The binding site on conjugal transfer protein TraD, from Alphaproteobacteria, poses a mixed chemical problem. Its largely helical surface combines a cluster of positively charged arginines with a nonpolar stretch of leucine, isoleucine and valine, interrupted by glycines that have no side chains to offer a partner.

Target sequence: MKRRERTRHLIELGGLVVKAGVVKLVDDDRAVIIGMLTEAAARLRSEDREAVLTLWRRRGKRAFGSDD

Starting minibinder, 93 residues: SLDEALGLDLDEPARIITNLERLSANLSPETRSIVAKARSEFDHLRAGGLPLAEAQKLGASVILTIAQAIHSVKEDNGGDAASDRIDRAVFAD

Computed backbone of the complex, before any changes:
């Protein structure tokens, strides 16, 4: 990915963290934010991967409201 | 170079912050404050002189602060209804 595209992509990913509301919920504690994501990643490496992806995809689509 | 060390194109955050400053001029004090924070962090990063680890940390902070500023601009302009319009204005060349 070119540096310009990577920079924009990182800003868009940061936007997902903001939209989820976690920055305010944890008073922008970056250690808590990365800890939450690390725990989520561990579930995606587990035998529950497909069930977790199905659930999280449904929850994420509600957050954007755009699919329906 | 700093761009190479961070794997970023720093001209992109510079342009985005300039667009945010223009878009936020008449918006809430909260939104203007977040945009000012993005400008301050970015100017500090671009001035250089930081050890690599500190530059990487500040670069990540600039990215998140920009994301917070974009969100705040959207909230001041009607939330989800304004999202596409604000994104186009923020990322404009």

All structures and effects on binding were predicted by computer, and none was measured experimentally. Every change was made in the binder, and each mutant was built from and compared with the best design so far.

## Mutant 1: D9N+A67Q

Binder loop residue D9 contacted target R3 and R4 and formed a backbone hydrogen bond with T7, while A67, in helix 4, lay against target G14. The mutant was predicted to bind far more weakly, and the starting design was retained. No reliable binding arrangement emerged. Glutamine may have been too large for the close approach to G14, although the two changes were not separated.

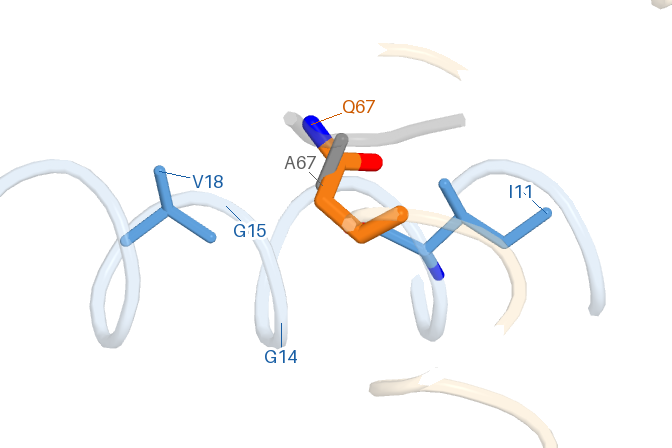
A67Q, with the old side chain in gray, the new one in orange, and target I11, G14, G15 and V18 in blue. These views use one predicted model apiece and draw its polar contacts as dashes; only those that persist from model to model count as bonds in the text.

## Mutant 2: F42L+L64F

F42, in binder helix 3, had no consistent target contact, whereas L64, in helix 4, touched target G14 and R30. This pair was predicted to bind more tightly and was carried forward. L42 also lacked a consistent contact, but F64 kept the leucine's partners and added target V17, V18 and V23. Broader coverage of these valines may have helped, though the ring could not be credited apart from F42L.

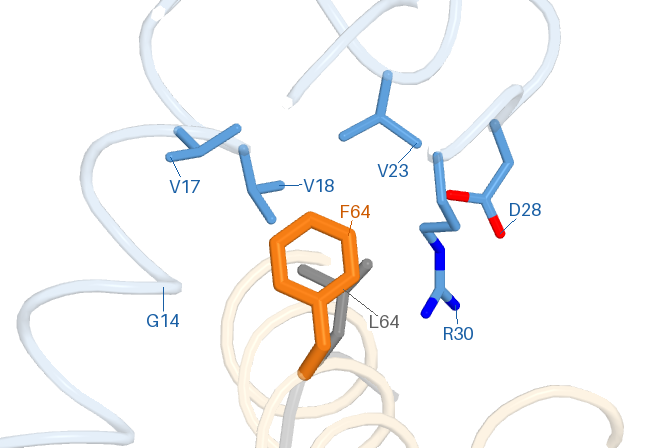
L64F among target G14, V17, V18, V23, D28 and R30.

## Mutant 3: F64S

Serine replaced the binder ring that covered target G14, V17, V18, V23 and R30. The change was predicted to be tolerated, with no clear gain, so F64 stayed. S64 only grazed target D28 and R30, while binder D9 gained a backbone hydrogen bond to target T7. The contacts did not explain why losing so much packing cost so little, and the result argued against the ring being essential.

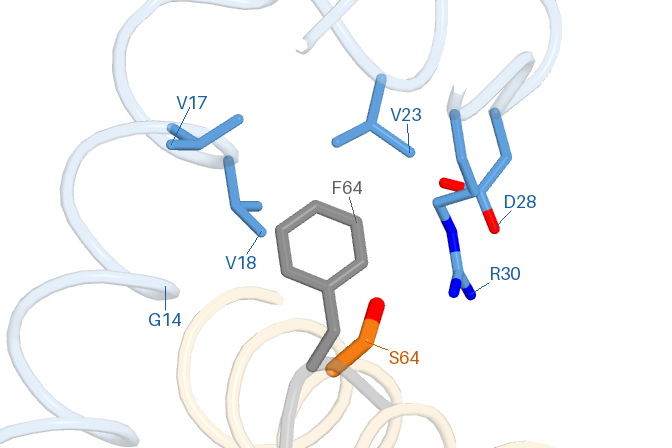
F64S with target G14, V17, V18, V23, D28 and R30.

## Mutant 4: F91L

In binder helix 5, F91 rested against target R8 and I11. Predicted binding was about the same with leucine, which was not adopted. L91 lost I11 but still contacted R8 and formed a backbone hydrogen bond with it. Elsewhere, binder E12 gained a salt bridge to target R8 and binder E30 lost one to target K24, so gains and losses may have balanced.

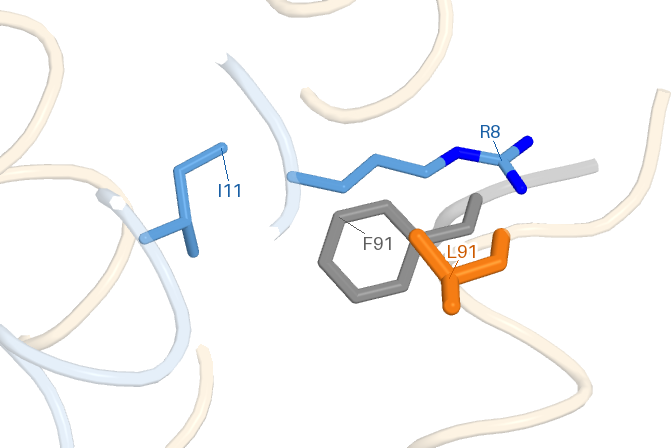
F91L beside target R8 and I11.

## Mutant 5: F64N+Q68V

Binder F64 covered the target valines, G14 and R30, and Q68, one helical turn away, lightly touched target V18, V23, D28 and R30. Together the changes were predicted to be damaging, and both were dropped. N64 hydrogen-bonded to D28 and contacted R30, V68 only brushed V18, and binder E30 lost its bridge to target K24. Because serine had been tolerated at 64, loss of the ring alone was an unlikely cause; asparagine, valine or their combination could have been responsible.

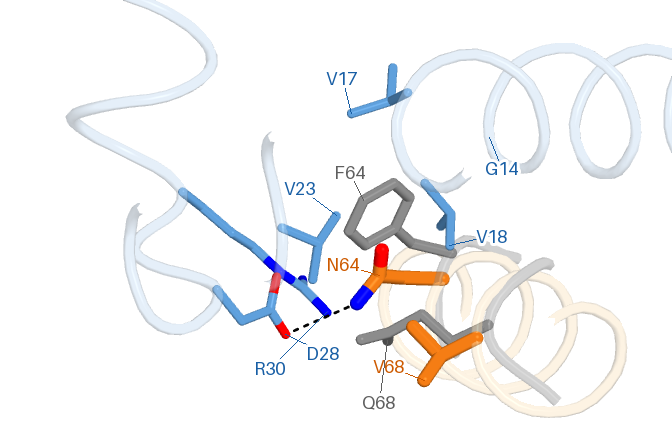
F64N+Q68V with target G14, V17, V18, V23, D28 and R30.

## Mutant 6: L8V

Binder loop residue L8 made only glancing contacts with target R3, T7 and L10. Shortening it was predicted to be neutral, and leucine was retained. V8 still brushed R3 and T7 but no longer reached L10, suggesting that this marginal contact contributed little.

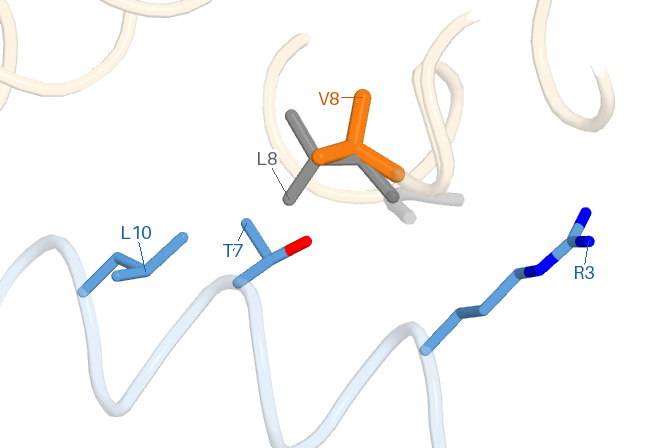
L8V near target R3, T7 and L10.

## Mutant 7: D3W+L8D

D3, in binder helix 1, grazed target R3, and L8 lay at the fringe of target R3, T7 and L10. The mutant was predicted to bind about as tightly as the best design so far and was set aside. W3 found no consistent partner, D8 only skimmed R3, and binder G7 lost its backbone hydrogen bond to target R6. Neither new side chain appeared well placed to engage the arginines.

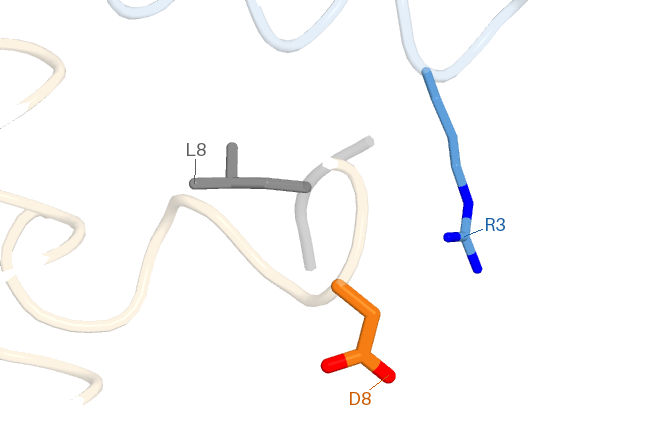
L8D near target R3, with the old binder superimposed on the new pose.

## Mutant 8: Q68I

Binder Q68, in loose contact with target V18, V23, D28 and R30, was now changed alone. Isoleucine was predicted to be advantageous and became part of the best design so far. I68 settled against target V23, and binder S61 and T65 gained hydrogen bonds to target R30, although the bridge from binder E30 to target K24 was lost. A nonpolar side chain long enough to reach V23 may have seated helix 4 better; the shorter valine in mutant 5 had not made that contact.

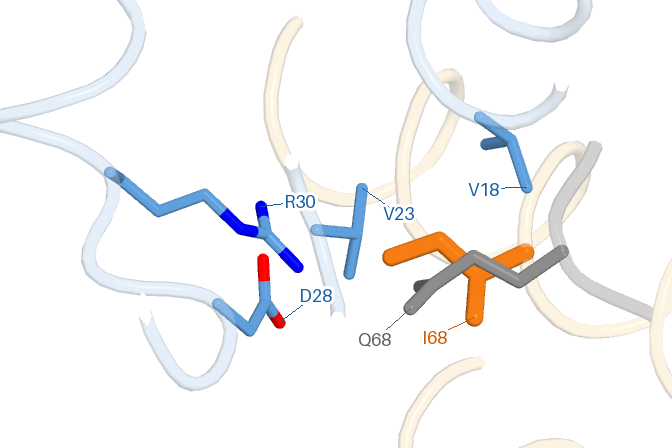
Q68I with target V18, V23, D28 and R30.

## Mutant 9: A67E

The small side chain of binder A67 sat against target G14. With glutamate there, the design was predicted to bind much more weakly, so alanine was kept. The binder could no longer be placed reliably on the target. This single change, together with mutant 1, suggested that a long polar side chain, charged or neutral, did not fit where helix 4 approached the glycine.

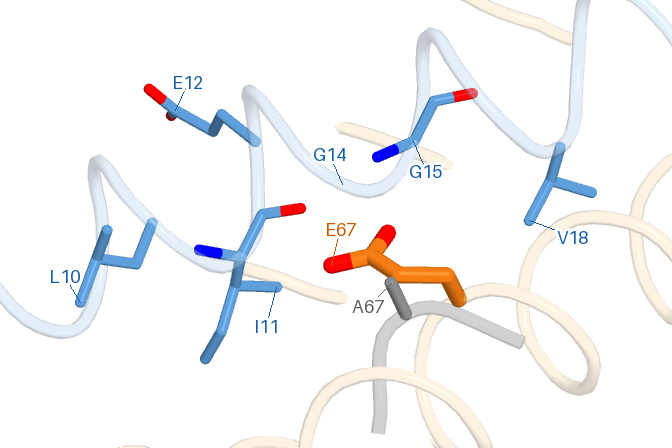
A67E with target L10, I11, E12, G14, G15 and V18.

## Mutant 10: P13L+P51S

P13, in binder helix 2, contacted target T7, while loop residue P51 had no persistent target contact. The double mutant was predicted to bind more tightly, and both changes were kept. L13 still touched T7, and S51 gained no partner. Binder E12 exchanged its T7 contact for a salt bridge to target R8, binder D3 settled against target R3, and binder D9 gained a backbone hydrogen bond to T7. Removing a helical proline may have let this region adjust, but neither change was tested alone.

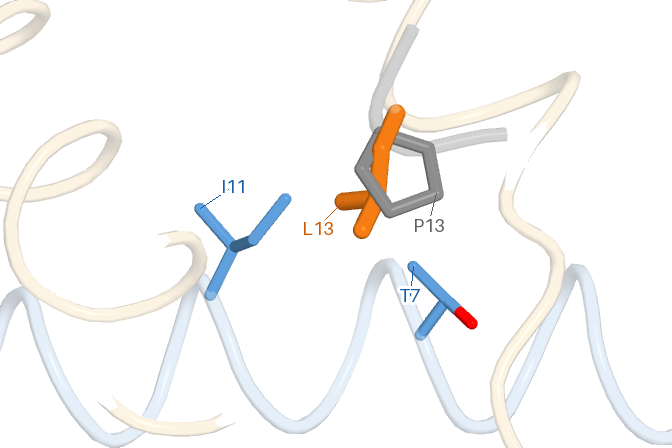
P13L beside target T7 and I11.

## Mutant 11: F91A

Binder F91 now contacted target R8 and I11 and also made a backbone hydrogen bond to R8. Truncation to alanine was predicted to be tolerated but was not carried forward. A91 scarcely reached R8, and binder D93 lost its salt bridge to that arginine. These contacts near the binder's C terminus therefore seemed dispensable.

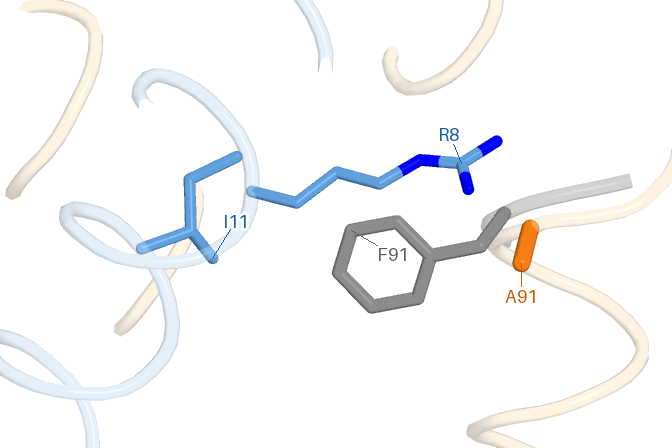
F91A beside target R8 and I11.

## Mutant 12: R15E+F91D

R15, in binder helix 2, held a positive charge close to target R4, and F91 lay against target R8 and I11. Making both acidic left predicted binding essentially unchanged, and neither change was kept. E15 formed a salt bridge with R4, while D91 only grazed R8 and binder D93 lost its bridge to R8. Since similar losses had been neutral in F91A, the new charge pair probably added little, as is common for salt bridges exposed to water.

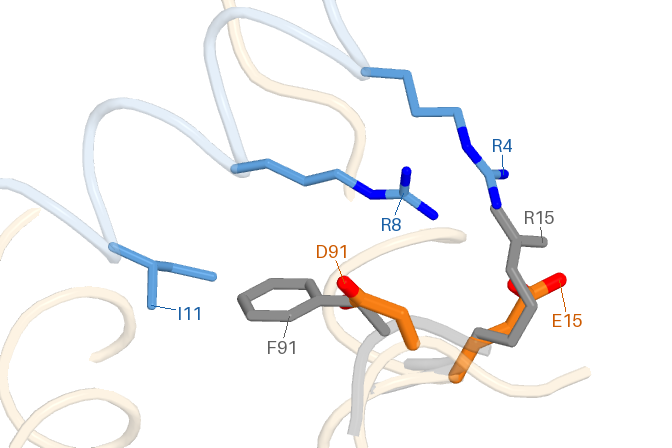
R15E+F91D with target R4, R8 and I11.

## Mutant 13: G7E+I63L

Binder loop residue G7 made a backbone hydrogen bond to target R6, and I63, in helix 4, contacted target L10 and I11. The pair was predicted to be neutral and was not adopted. E7 preserved the hydrogen bond and added packing and a salt bridge with R6, while L63 kept both nonpolar partners. Leucine apparently stood in for isoleucine, and an added charge pair again brought no evident benefit.

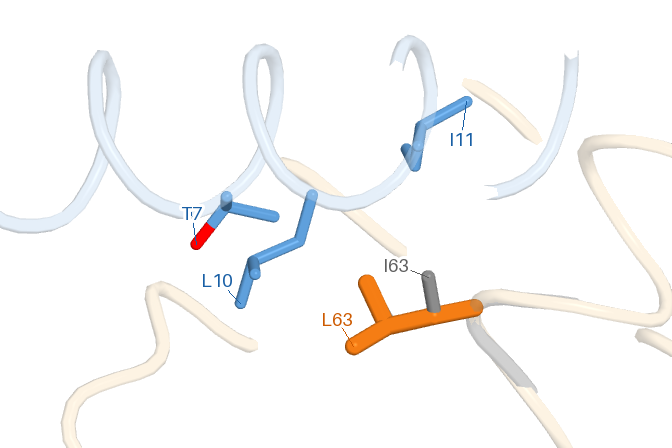
I63L with target T7, L10 and I11.

## Mutant 14: A5E

A5, in binder helix 1, had no consistent contact with the target. Glutamate was predicted to be tolerated without improving binding, so alanine remained. E5 found no partner either, suggesting that extra negative charge alone did little against this arginine-rich target.

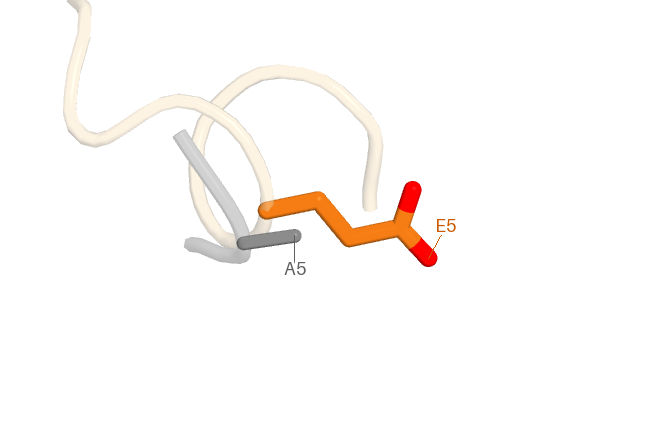
A5E, with no target residue close enough to be drawn.

## Mutant 15: G7K+I66V

Binder G7 made its backbone hydrogen bond to target R6, and I66, in helix 4, rested on target I11. This mutant was predicted to bind about as tightly as the best design so far, which stayed in place. K7 kept the hydrogen bond and lay against R6, and V66 still reached I11. Tolerance of either charge at position 7 was consistent with an interaction made mainly through the backbone.

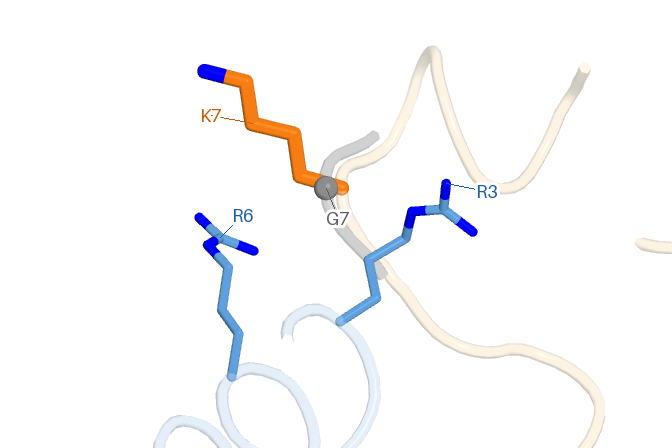
G7K near target R3 and R6.

## Mutant 16: E12D+L13M

In binder helix 2, E12 lay against target R4 and R8 and formed salt bridges with both, while L13 touched target T7. The changes were predicted to have little net effect and were not retained. D12 kept both bridges despite losing packing against R8, and M13 maintained the T7 contact. These conservative replacements probably preserved the relevant chemistry.

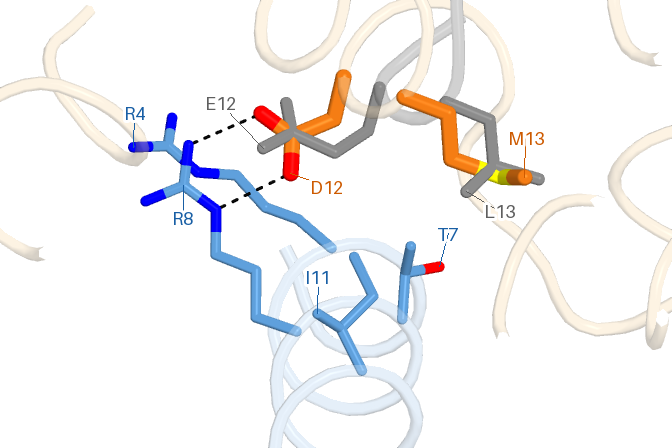
E12D+L13M with target R4, T7, R8 and I11.

## Final design and target preferences

The best design overall was mutant 10, which carried P13L+F42L+P51S+L64F+Q68I. It was predicted to bind far more tightly than the starting design, and its interface was modelled with confidence.

Final sequence: SLDEALGLDLDELARIITNLERLSANLSPETRSIVAKARSELDHLRAGGLSLAEAQKLGASVIFTIAIAIHSVKEDNGGDAASDRIDRAVFAD

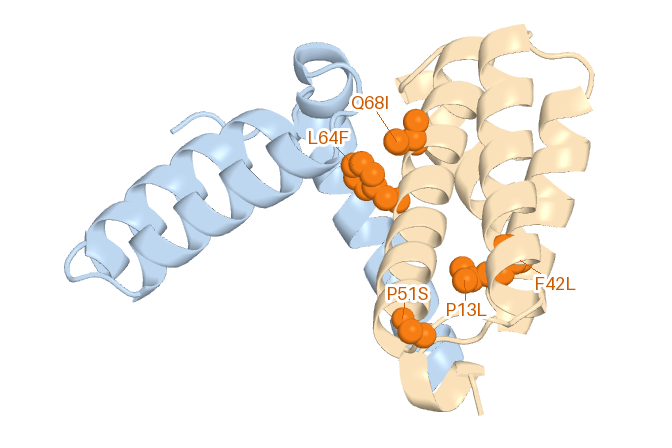
The final complex, with the target in pale blue, the binder in pale orange and side chains that differ from the start as orange spheres.

The predictions favored a binder whose helix 4 lay closely along the target's nonpolar stretch. This meant a small alanine at binder position 67 opposite target G14, isoleucine at 68 against target V23, and aliphatic side chains at 63 and 66 over target L10 and I11. Alongside them, binder S61 and T65 hydrogen-bonded to target R30, and binder H71 contacted target V18. Binder F64 covered the target valines and I33, although serine had been tolerated there in an earlier design.

Near the arginine cluster, the favored designs had an acidic side chain at binder position 12, bridging target R4 and R8, and leucine or methionine at 13 against target T7. Mutants with further salt bridges brought no predicted gain, and binder positions 5, 7, 8 and 91 accepted different chemistry. The predictions argued against combining asparagine at 64 with valine at 68, and most strongly against a long polar side chain at 67.